The starting design is a 68-residue minibinder against a bacterial ribose-5-phosphate isomerase. Its second strand pairs with a strand of the target through backbone hydrogen bonds, its second helix rests against a target helix, and its first strand lies near the target's N-terminus. All structures and outcomes here are computed predictions, and none has been checked by experiment.

Target sequence: MTQKVKSGEAERGIMVCGTGVGASIAANKVKGIRAAVCHDIHSAHQSVEHDDVNVMCIGAKIVGSWLAQDLVESYLTAEFSTDEDCRRRVEMLHAMDAEG

Starting binder sequence: SMERFLAAGYRFRARVEAAGVPVDVERFADPDDPEGEGAILLKNPASSLSEAQLQTVIREIRLFFAVQ

A model of the two together, with the target as the first chain:
């Protein structure tokens, strides 16, 4: 999954597992992946808008279907900010990833 | 369970692809769950979805999670 997002074959991914935590840690080991666990609507939106998250992780044991629907809607409809500070933050993440 | 995830995932893919949204469903190893669950990949930019396509994805995601 993460290789398809990394290559640009897919714009965004959603990983579903028990808690989402292990999935996010594993996904972040792949260069070019910005993964986050989002279990509230605000963080799902902000993850894309401020941090250009390309893999959202959701715990199926944590959220029910109604909240999952809202999380996915928020995540998919959010767009990365054109704010220079946000762009610089993502560039810093890429630089850290390259040094790692 | 893996069987439930895969059955629901393929149904999700079929329904949203019928609406013109290409997606993949993949299984992966979850460190917290050795049987793994999976991932849904959107091949198109989210901003390219029509309102009807978006509502289809949202409805099908709810159904997908309802059986997990």
């Amino acid at each position: 999954m993460t290789q398809k997002v990394k290559s640009g074959e897919a714009e965004r991914g959603i990983m579903v597992c028990g808690t989402g935590v292990g999935a996010s840690i594993a996904a972040n080991k792949v260069k070019g992946i910005r993964a986050a666990v989002c279990h509230d609507i605000h963080s799902a939106h902000q993850s894309v808008e401020h941090d250009d998250v390309n893999v959202m992780c959701i715990g199926a044991k944590i959220v029910g279907s109604w909240l999952a629907q809202d999380l996915v809607e928020s995540y998919l409809t959010a767009e990365f900010s054109t704010d220079e500070d946000c762009r610089r933050r993502v560039e810093m993440l890429h630089a850290m990833d390259a040094e790692g | 369970s893996m069987e439930r995830f895969l059955a629901a995932g393929y149904r999700f893919r079929a329904r949203v692809e019928a609406a013109g949204v290409p997606v993949d469903v993949e299984r992966f190893a979850d460190p917290d769950d050795p049987e793994g669950e999976g991932a849904i990949l959107l091949k198109n930019p989210a901003s390219s979805l029509s309102e009807a396509q978006l509502q289809t994805v949202i409805r099908e995601i709810r159904l997908f999670f309802a059986v997990q």

Each round makes one or more replacements in the baseline, the best binder design so far.

Q: Glu37, on the binder's second strand, lies against target Cys17. What does Glu37Met do?

A: Predicted affinity is about the same, so the baseline stays. Methionine keeps the Cys17 contact and reaches target Met15 and Ala23, while binder Phe28 picks up target Met1. Extra nonpolar contact here appears to be worth little.

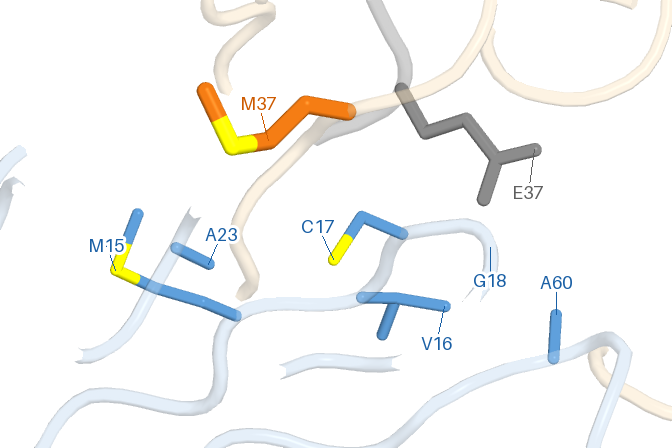
Glu37Met near target Met15, Cys17 and Ala23, with the old side chain gray, the new one orange and target residues blue. Each close-up shows one of several predicted models, with close polar atoms joined by dashes; the description keeps to bonds found in a majority of the models.

Q: Phe28, on the binder's first strand, touches target Met15. How does Phe28Tyr fare?

A: The variant is a comparable predicted binder and is not kept. Tyrosine still meets Met15, which suggests that the ring makes the contact and the hydroxyl is simply tolerated.

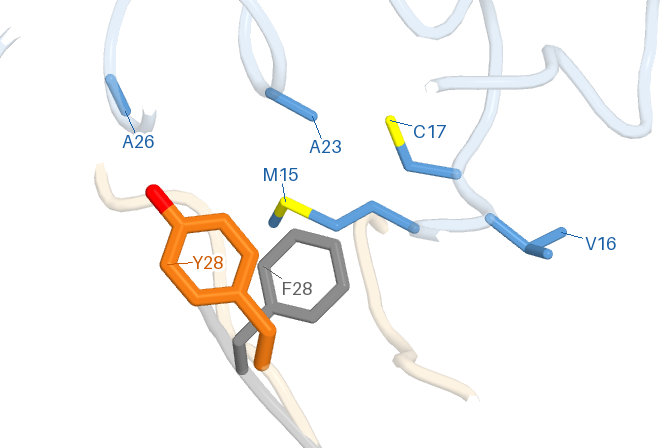
Phe28Tyr beside target Met15, Val16 and Cys17.

Q: Binder Glu37 contacts target Cys17, and binder Lys43, in a loop, grazes target Glu9, Ala10 and Glu11. What follows from Glu37Gly with Lys43Pro?

A: Predicted affinity hardly moves, and the pair is set aside. Gly37 only brushes target Val16 and Cys17, Pro43 is marginally in reach of Glu11, and binder Leu54 loses target Thr77. The replacements could each be neutral or could offset one another.

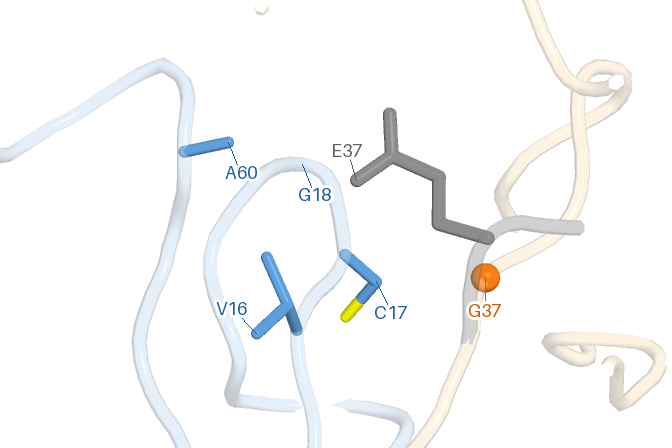
Glu37Gly near target Val16, Cys17 and Gly18.

Q: Ile61, on the binder's second helix, rests on target Val72. What is the effect of Ile61Phe?

A: The design is predicted to bind more tightly and becomes the baseline. The ring keeps Val72 and adds the target's Ile14, Val16, Ile58 and Ala68, while binder Phe65 gains target Gly64. Phenylalanine probably fills a hydrophobic pocket between the target's strands and helix that isoleucine is too short to occupy.

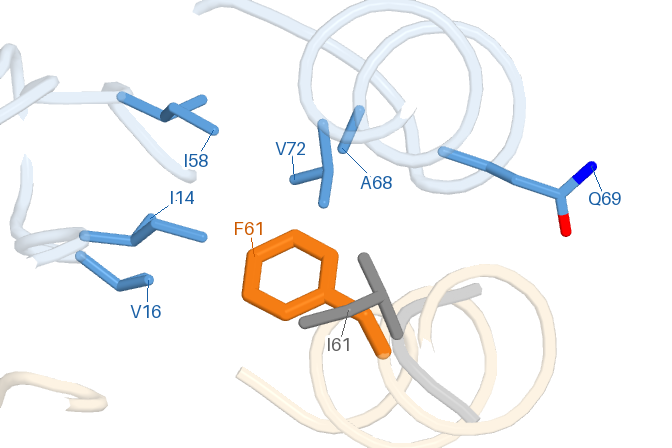
Ile61Phe among target Ile14, Val16, Ile58, Ala68 and Val72.

Q: On the same binder helix, Leu54 touches target Leu76 and Thr77, and binder Ile58 touches target Gln69 and Glu73. What happens with Leu54Asn and Ile58His?

A: Predicted affinity is far lower, and neither is kept. The binder can no longer be placed reliably, so its new contacts are unknown. Making both side chains more polar plausibly spoils the packing between the helices, though the loss cannot be assigned to either alone.

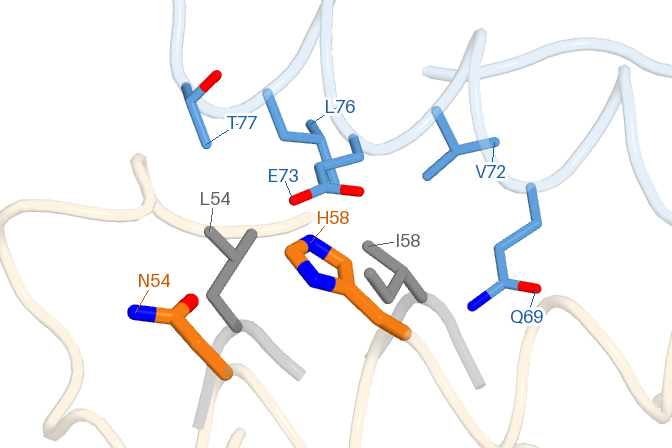
Leu54Asn and Ile58His with target Gln69, Glu73, Leu76 and Thr77.

Q: Binder Glu37 still sits against target Cys17. How does Glu37Phe compare with the baseline?

A: It is predicted to bind about as tightly, so glutamate stays. The ring meets target Met15, Cys17, Gly22 and Ala23, with small contact shifts elsewhere. As with methionine, covering more of this patch brings no evident benefit.

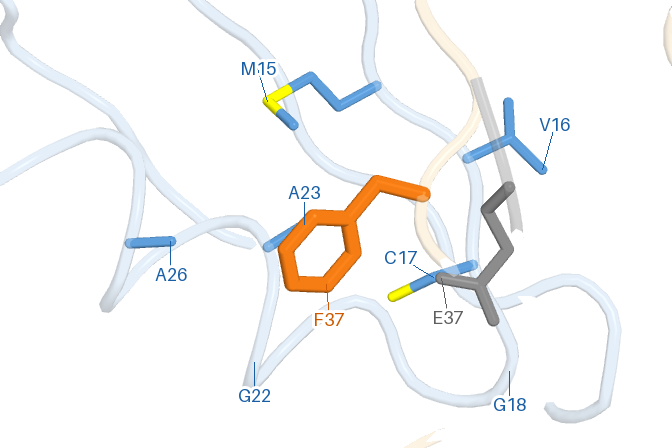
Glu37Phe near target Met15, Cys17, Gly22 and Ala23.

Q: Binder Glu26, on the first strand, hydrogen-bonds to the backbone of target Met1 and forms a salt bridge with target Lys4. Binder Leu42, on the second strand, pairs backbone to backbone with target Glu11 and Arg12. What do Glu26Tyr and Leu42His do together?

A: The result is a much poorer predicted binder and is dropped. No trustworthy bound arrangement emerges. Tyrosine cannot preserve the salt bridge, and histidine may unsettle the end of the paired strand, so either or both could be responsible.

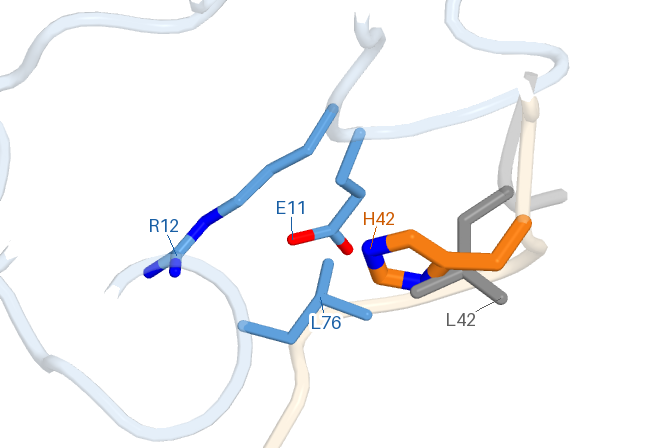
Leu42His with target Glu11, Arg12 and Leu76.

Q: Phe65, near the end of the binder's second helix, contacts the target's Val16, Ile58, Ala60, Val63, Gly64, Ser65 and Ala68. What comes of Phe65Ile?

A: The variant is predicted to bind more weakly, so Phe65 remains. Isoleucine retains only Val16, Ser65 and Ala68, and binder Arg62 loses a hydrogen bond to target Gln69. The shorter, branched side chain seems unable to span the surface that the ring covers.

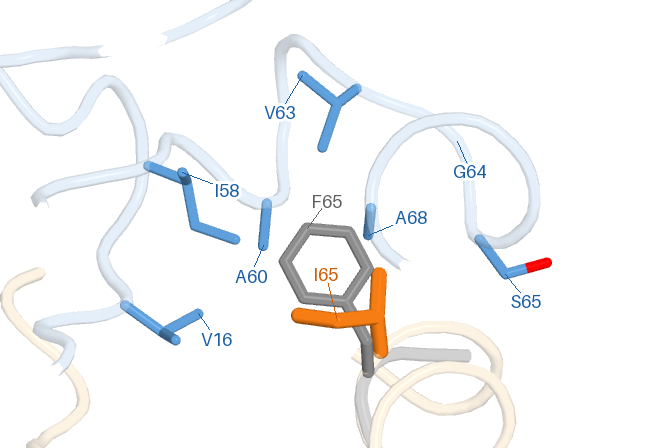
Phe65Ile among target Val16, Ile58, Val63, Ser65 and Ala68.

Q: Binder Phe61 sits among the target's Ile14, Val16, Ile58, Ala68 and Val72. What does Phe61Leu do?

A: Predicted affinity is lower, and the baseline stands. Leucine touches only Val72, as isoleucine does in the starting design, and binder Ala46 and Leu54 lose target Leu76. New salt bridges from binder Arg62 to target Asp70 and Glu73 do not make up the difference. The pocket apparently needs reach as well as hydrophobicity.

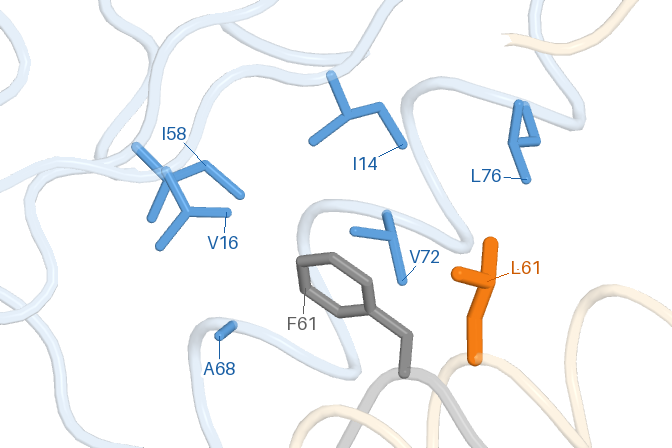
Phe61Leu among target Ile14, Val16, Ile58, Ala68 and Val72.

Q: Binder Asp24, on the first strand, forms a salt bridge with target Lys4 and lies near the like-charged target Glu9. Binder Leu42 pairs with the backbone of target Glu11 and Arg12. How do Asp24Tyr and Leu42Glu fare?

A: This design is predicted to bind far more weakly and is discarded. Tyr24 leans on Lys4 without a salt bridge, and Glu42 touches target Ala10 but loses the backbone pairing. A negative charge near Glu11 may push the strand end away, although the two replacements are not tested separately.

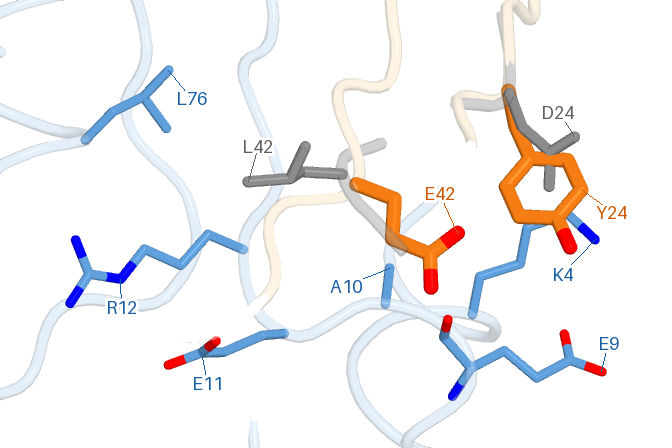
Asp24Tyr and Leu42Glu near target Lys4, Glu9, Ala10, Glu11 and Arg12.

Q: Binder Glu37 contacts target Cys17. What happens with Glu37Gly alone?

A: Predicted affinity is higher, and Gly37 joins the baseline. Glycine just grazes target Val16 and Cys17, and binder Ala46 loses its backbone hydrogen bond to target Glu11, so the contacts do not explain the gain. Since methionine and phenylalanine also remove the charge without helping, small size or backbone freedom may matter. The earlier neutral result with glycine could reflect Lys43Pro or the absence of Phe61.

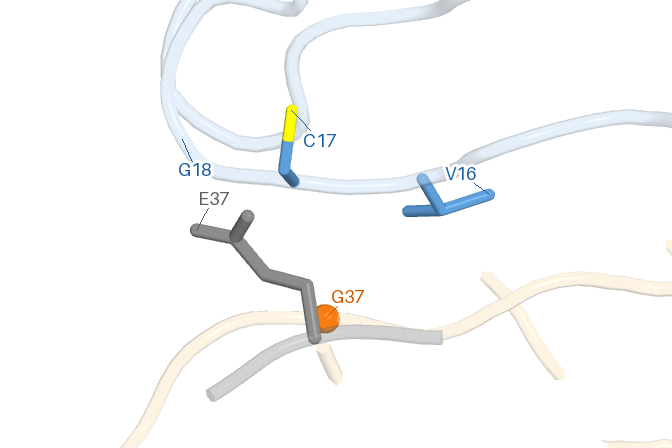
Glu37Gly beside target Val16, Cys17 and Gly18.

Q: Arg15, on the binder's first helix, makes no lasting contact with the target, while binder Ile40, on the second strand, pairs with the backbone of target Ile14. What is the effect of Arg15Ser with Ile40Leu?

A: The design is a similar predicted binder, and neither is kept. Ser15 also stays clear of the target, Leu40 preserves the pairing, and binder Leu42 gains target Leu76. A backbone bond can presumably be made with either aliphatic side chain.

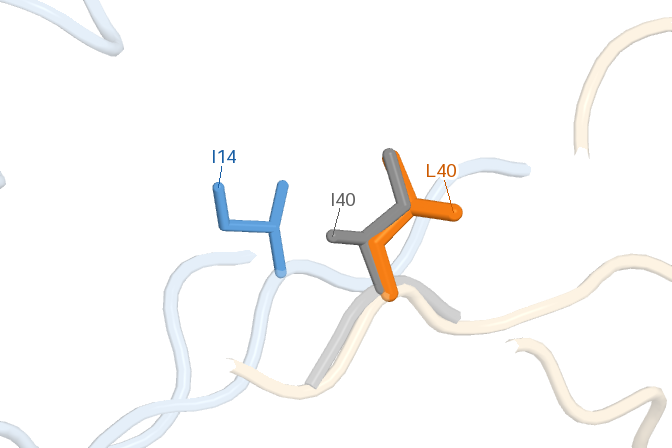
Ile40Leu beside target Ile14.

Q: Binder Asn44, in a loop, skims target Glu11, and binder Val57, on the second helix, skims target Leu76. What do Asn44Glu and Val57Ile do?

A: They leave predicted affinity essentially unchanged and are not carried forward. Each new side chain makes the same faint contact as the old one, so both positions seem peripheral.

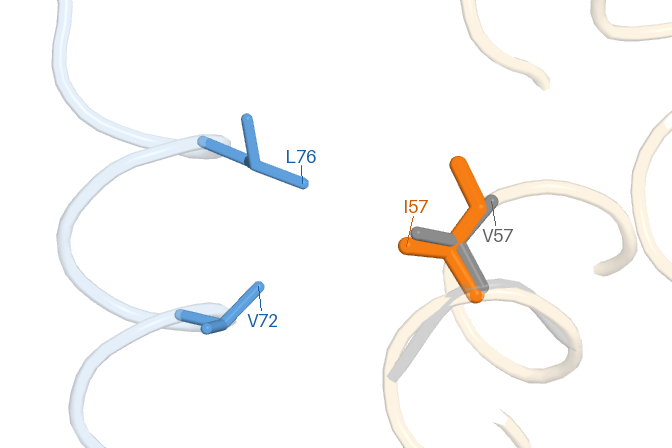
Val57Ile near target Val72 and Leu76.

Q: Binder Gly38, on the second strand, pairs with the backbone of target Val16, and binder Ile58 lies against target Gln69 and Glu73. What follows from Gly38Ile with Ile58Arg?

A: The variant is a better predicted binder, and both enter the baseline. Ile38 keeps the pairing, while Arg58 keeps the packing and adds salt bridges to target Asp70 and Glu73. Binder Phe28 gains target Val16, binder Leu49 gains target Leu76, and binder Ala46 regains its bond to target Glu11. Matching the acidic helix with a positive charge may help, as may isoleucine's preference for strands, but the credit cannot be divided.

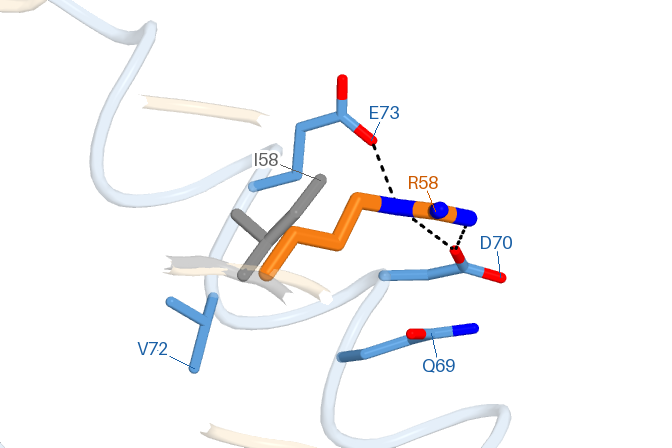
Ile58Arg beside target Gln69, Asp70 and Glu73.

Q: Gln55, on the binder's second helix, hydrogen-bonds to target Glu73. How does Gln55Arg fare?

A: Predicted affinity stays level, and Gln55 is retained. Arg55 finds no steady partner on the target, while binder Glu51 no longer sits close to the like-charged Glu73. The lost bond and the eased repulsion may cancel.

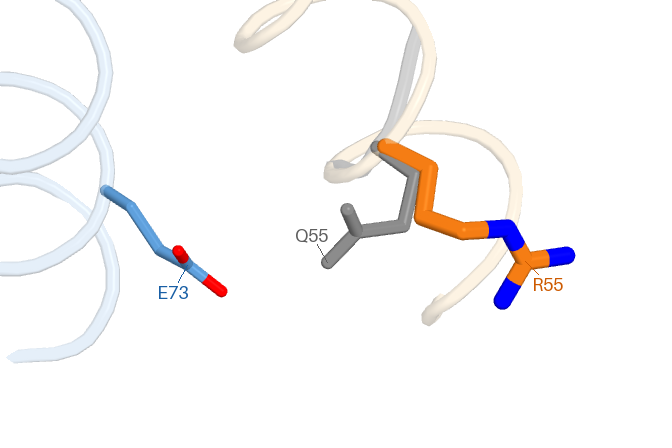
Gln55Arg near target Glu73.

Q: Binder Phe61 contacts the target's Ile14, Val16, Ile58, Ala68 and Val72. What comes of Phe61Tyr?

A: The design is predicted to bind much more weakly, so phenylalanine stays. Tyrosine keeps only Ile14 and Val72, and binder Leu49 and Leu54 lose target Leu76, despite new contacts near the binder's C-terminus. The nonpolar pocket probably offers the hydroxyl neither room nor a hydrogen-bond partner.

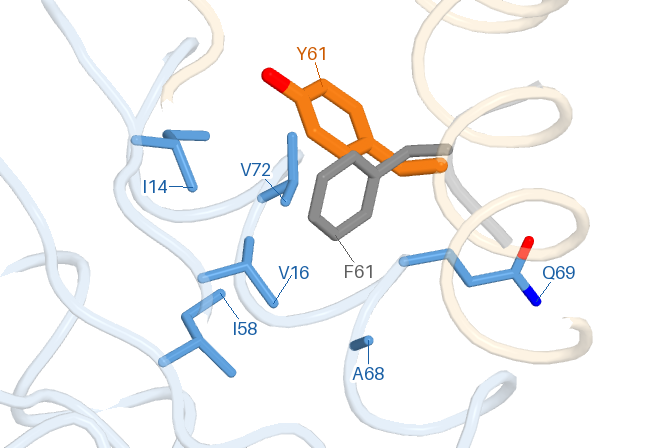
Phe61Tyr among target Ile14, Val16, Ile58, Ala68 and Val72.

Q: Asp32, in a binder loop, hydrogen-bonds to the backbone of target Gly22. What does Asp32Glu do?

A: There is no appreciable change in predicted affinity, and the baseline holds. Glu32 bonds to target Thr19 instead and rests on Gly22, which binder Pro31 no longer touches. This looks like an even trade.

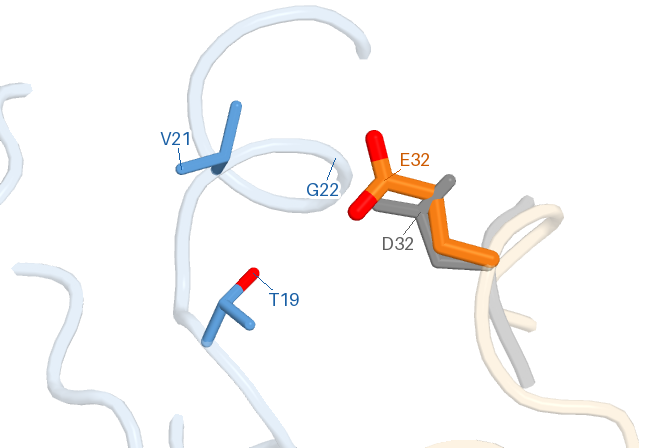
Asp32Glu near target Thr19, Val21 and Gly22.

The best design overall carries Glu37Gly, Gly38Ile, Ile58Arg and Ile61Phe. Its predicted affinity is far higher than that of the start, and its interface is modelled with confidence.

Final binder sequence: SMERFLAAGYRFRARVEAAGVPVDVERFADPDDPEGGIAILLKNPASSLSEAQLQTVRREFRLFFAVQ

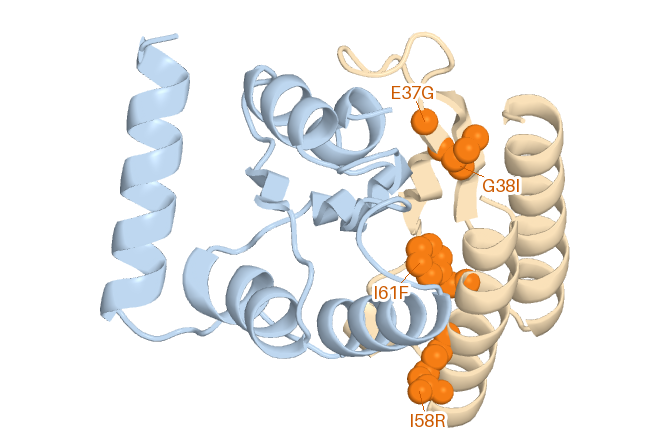
The final complex, with the target pale blue, the binder pale orange and side chains that differ from the start as orange spheres.

Against this target, the predictions favor a paired strand alongside a helix with aromatic anchors. Binder positions 38, 40 and 42 make the backbone bonds to target Val16, Ile14, Arg12 and Glu11, and glycine is the best residue tried at neighboring position 37. On the binder helix, phenylalanine is preferred at 61, in the hydrophobic pocket, and at 65, on the adjoining surface. Evidence from paired replacements also favors isoleucine at 38 with arginine at 58 facing target Asp70 and Glu73, leucines at 42 and 54, and acidic residues at 24 and 26 near target Lys4.

The predictions argue against smaller aliphatic side chains at binder positions 61 and 65, and strongly against tyrosine at 61. They also disfavor making 54 and 58 asparagine and histidine together, or combining a polar residue at 42 with the loss of a salt bridge to target Lys4. Added bulk at 37 and the peripheral replacements tried bring no predicted gain.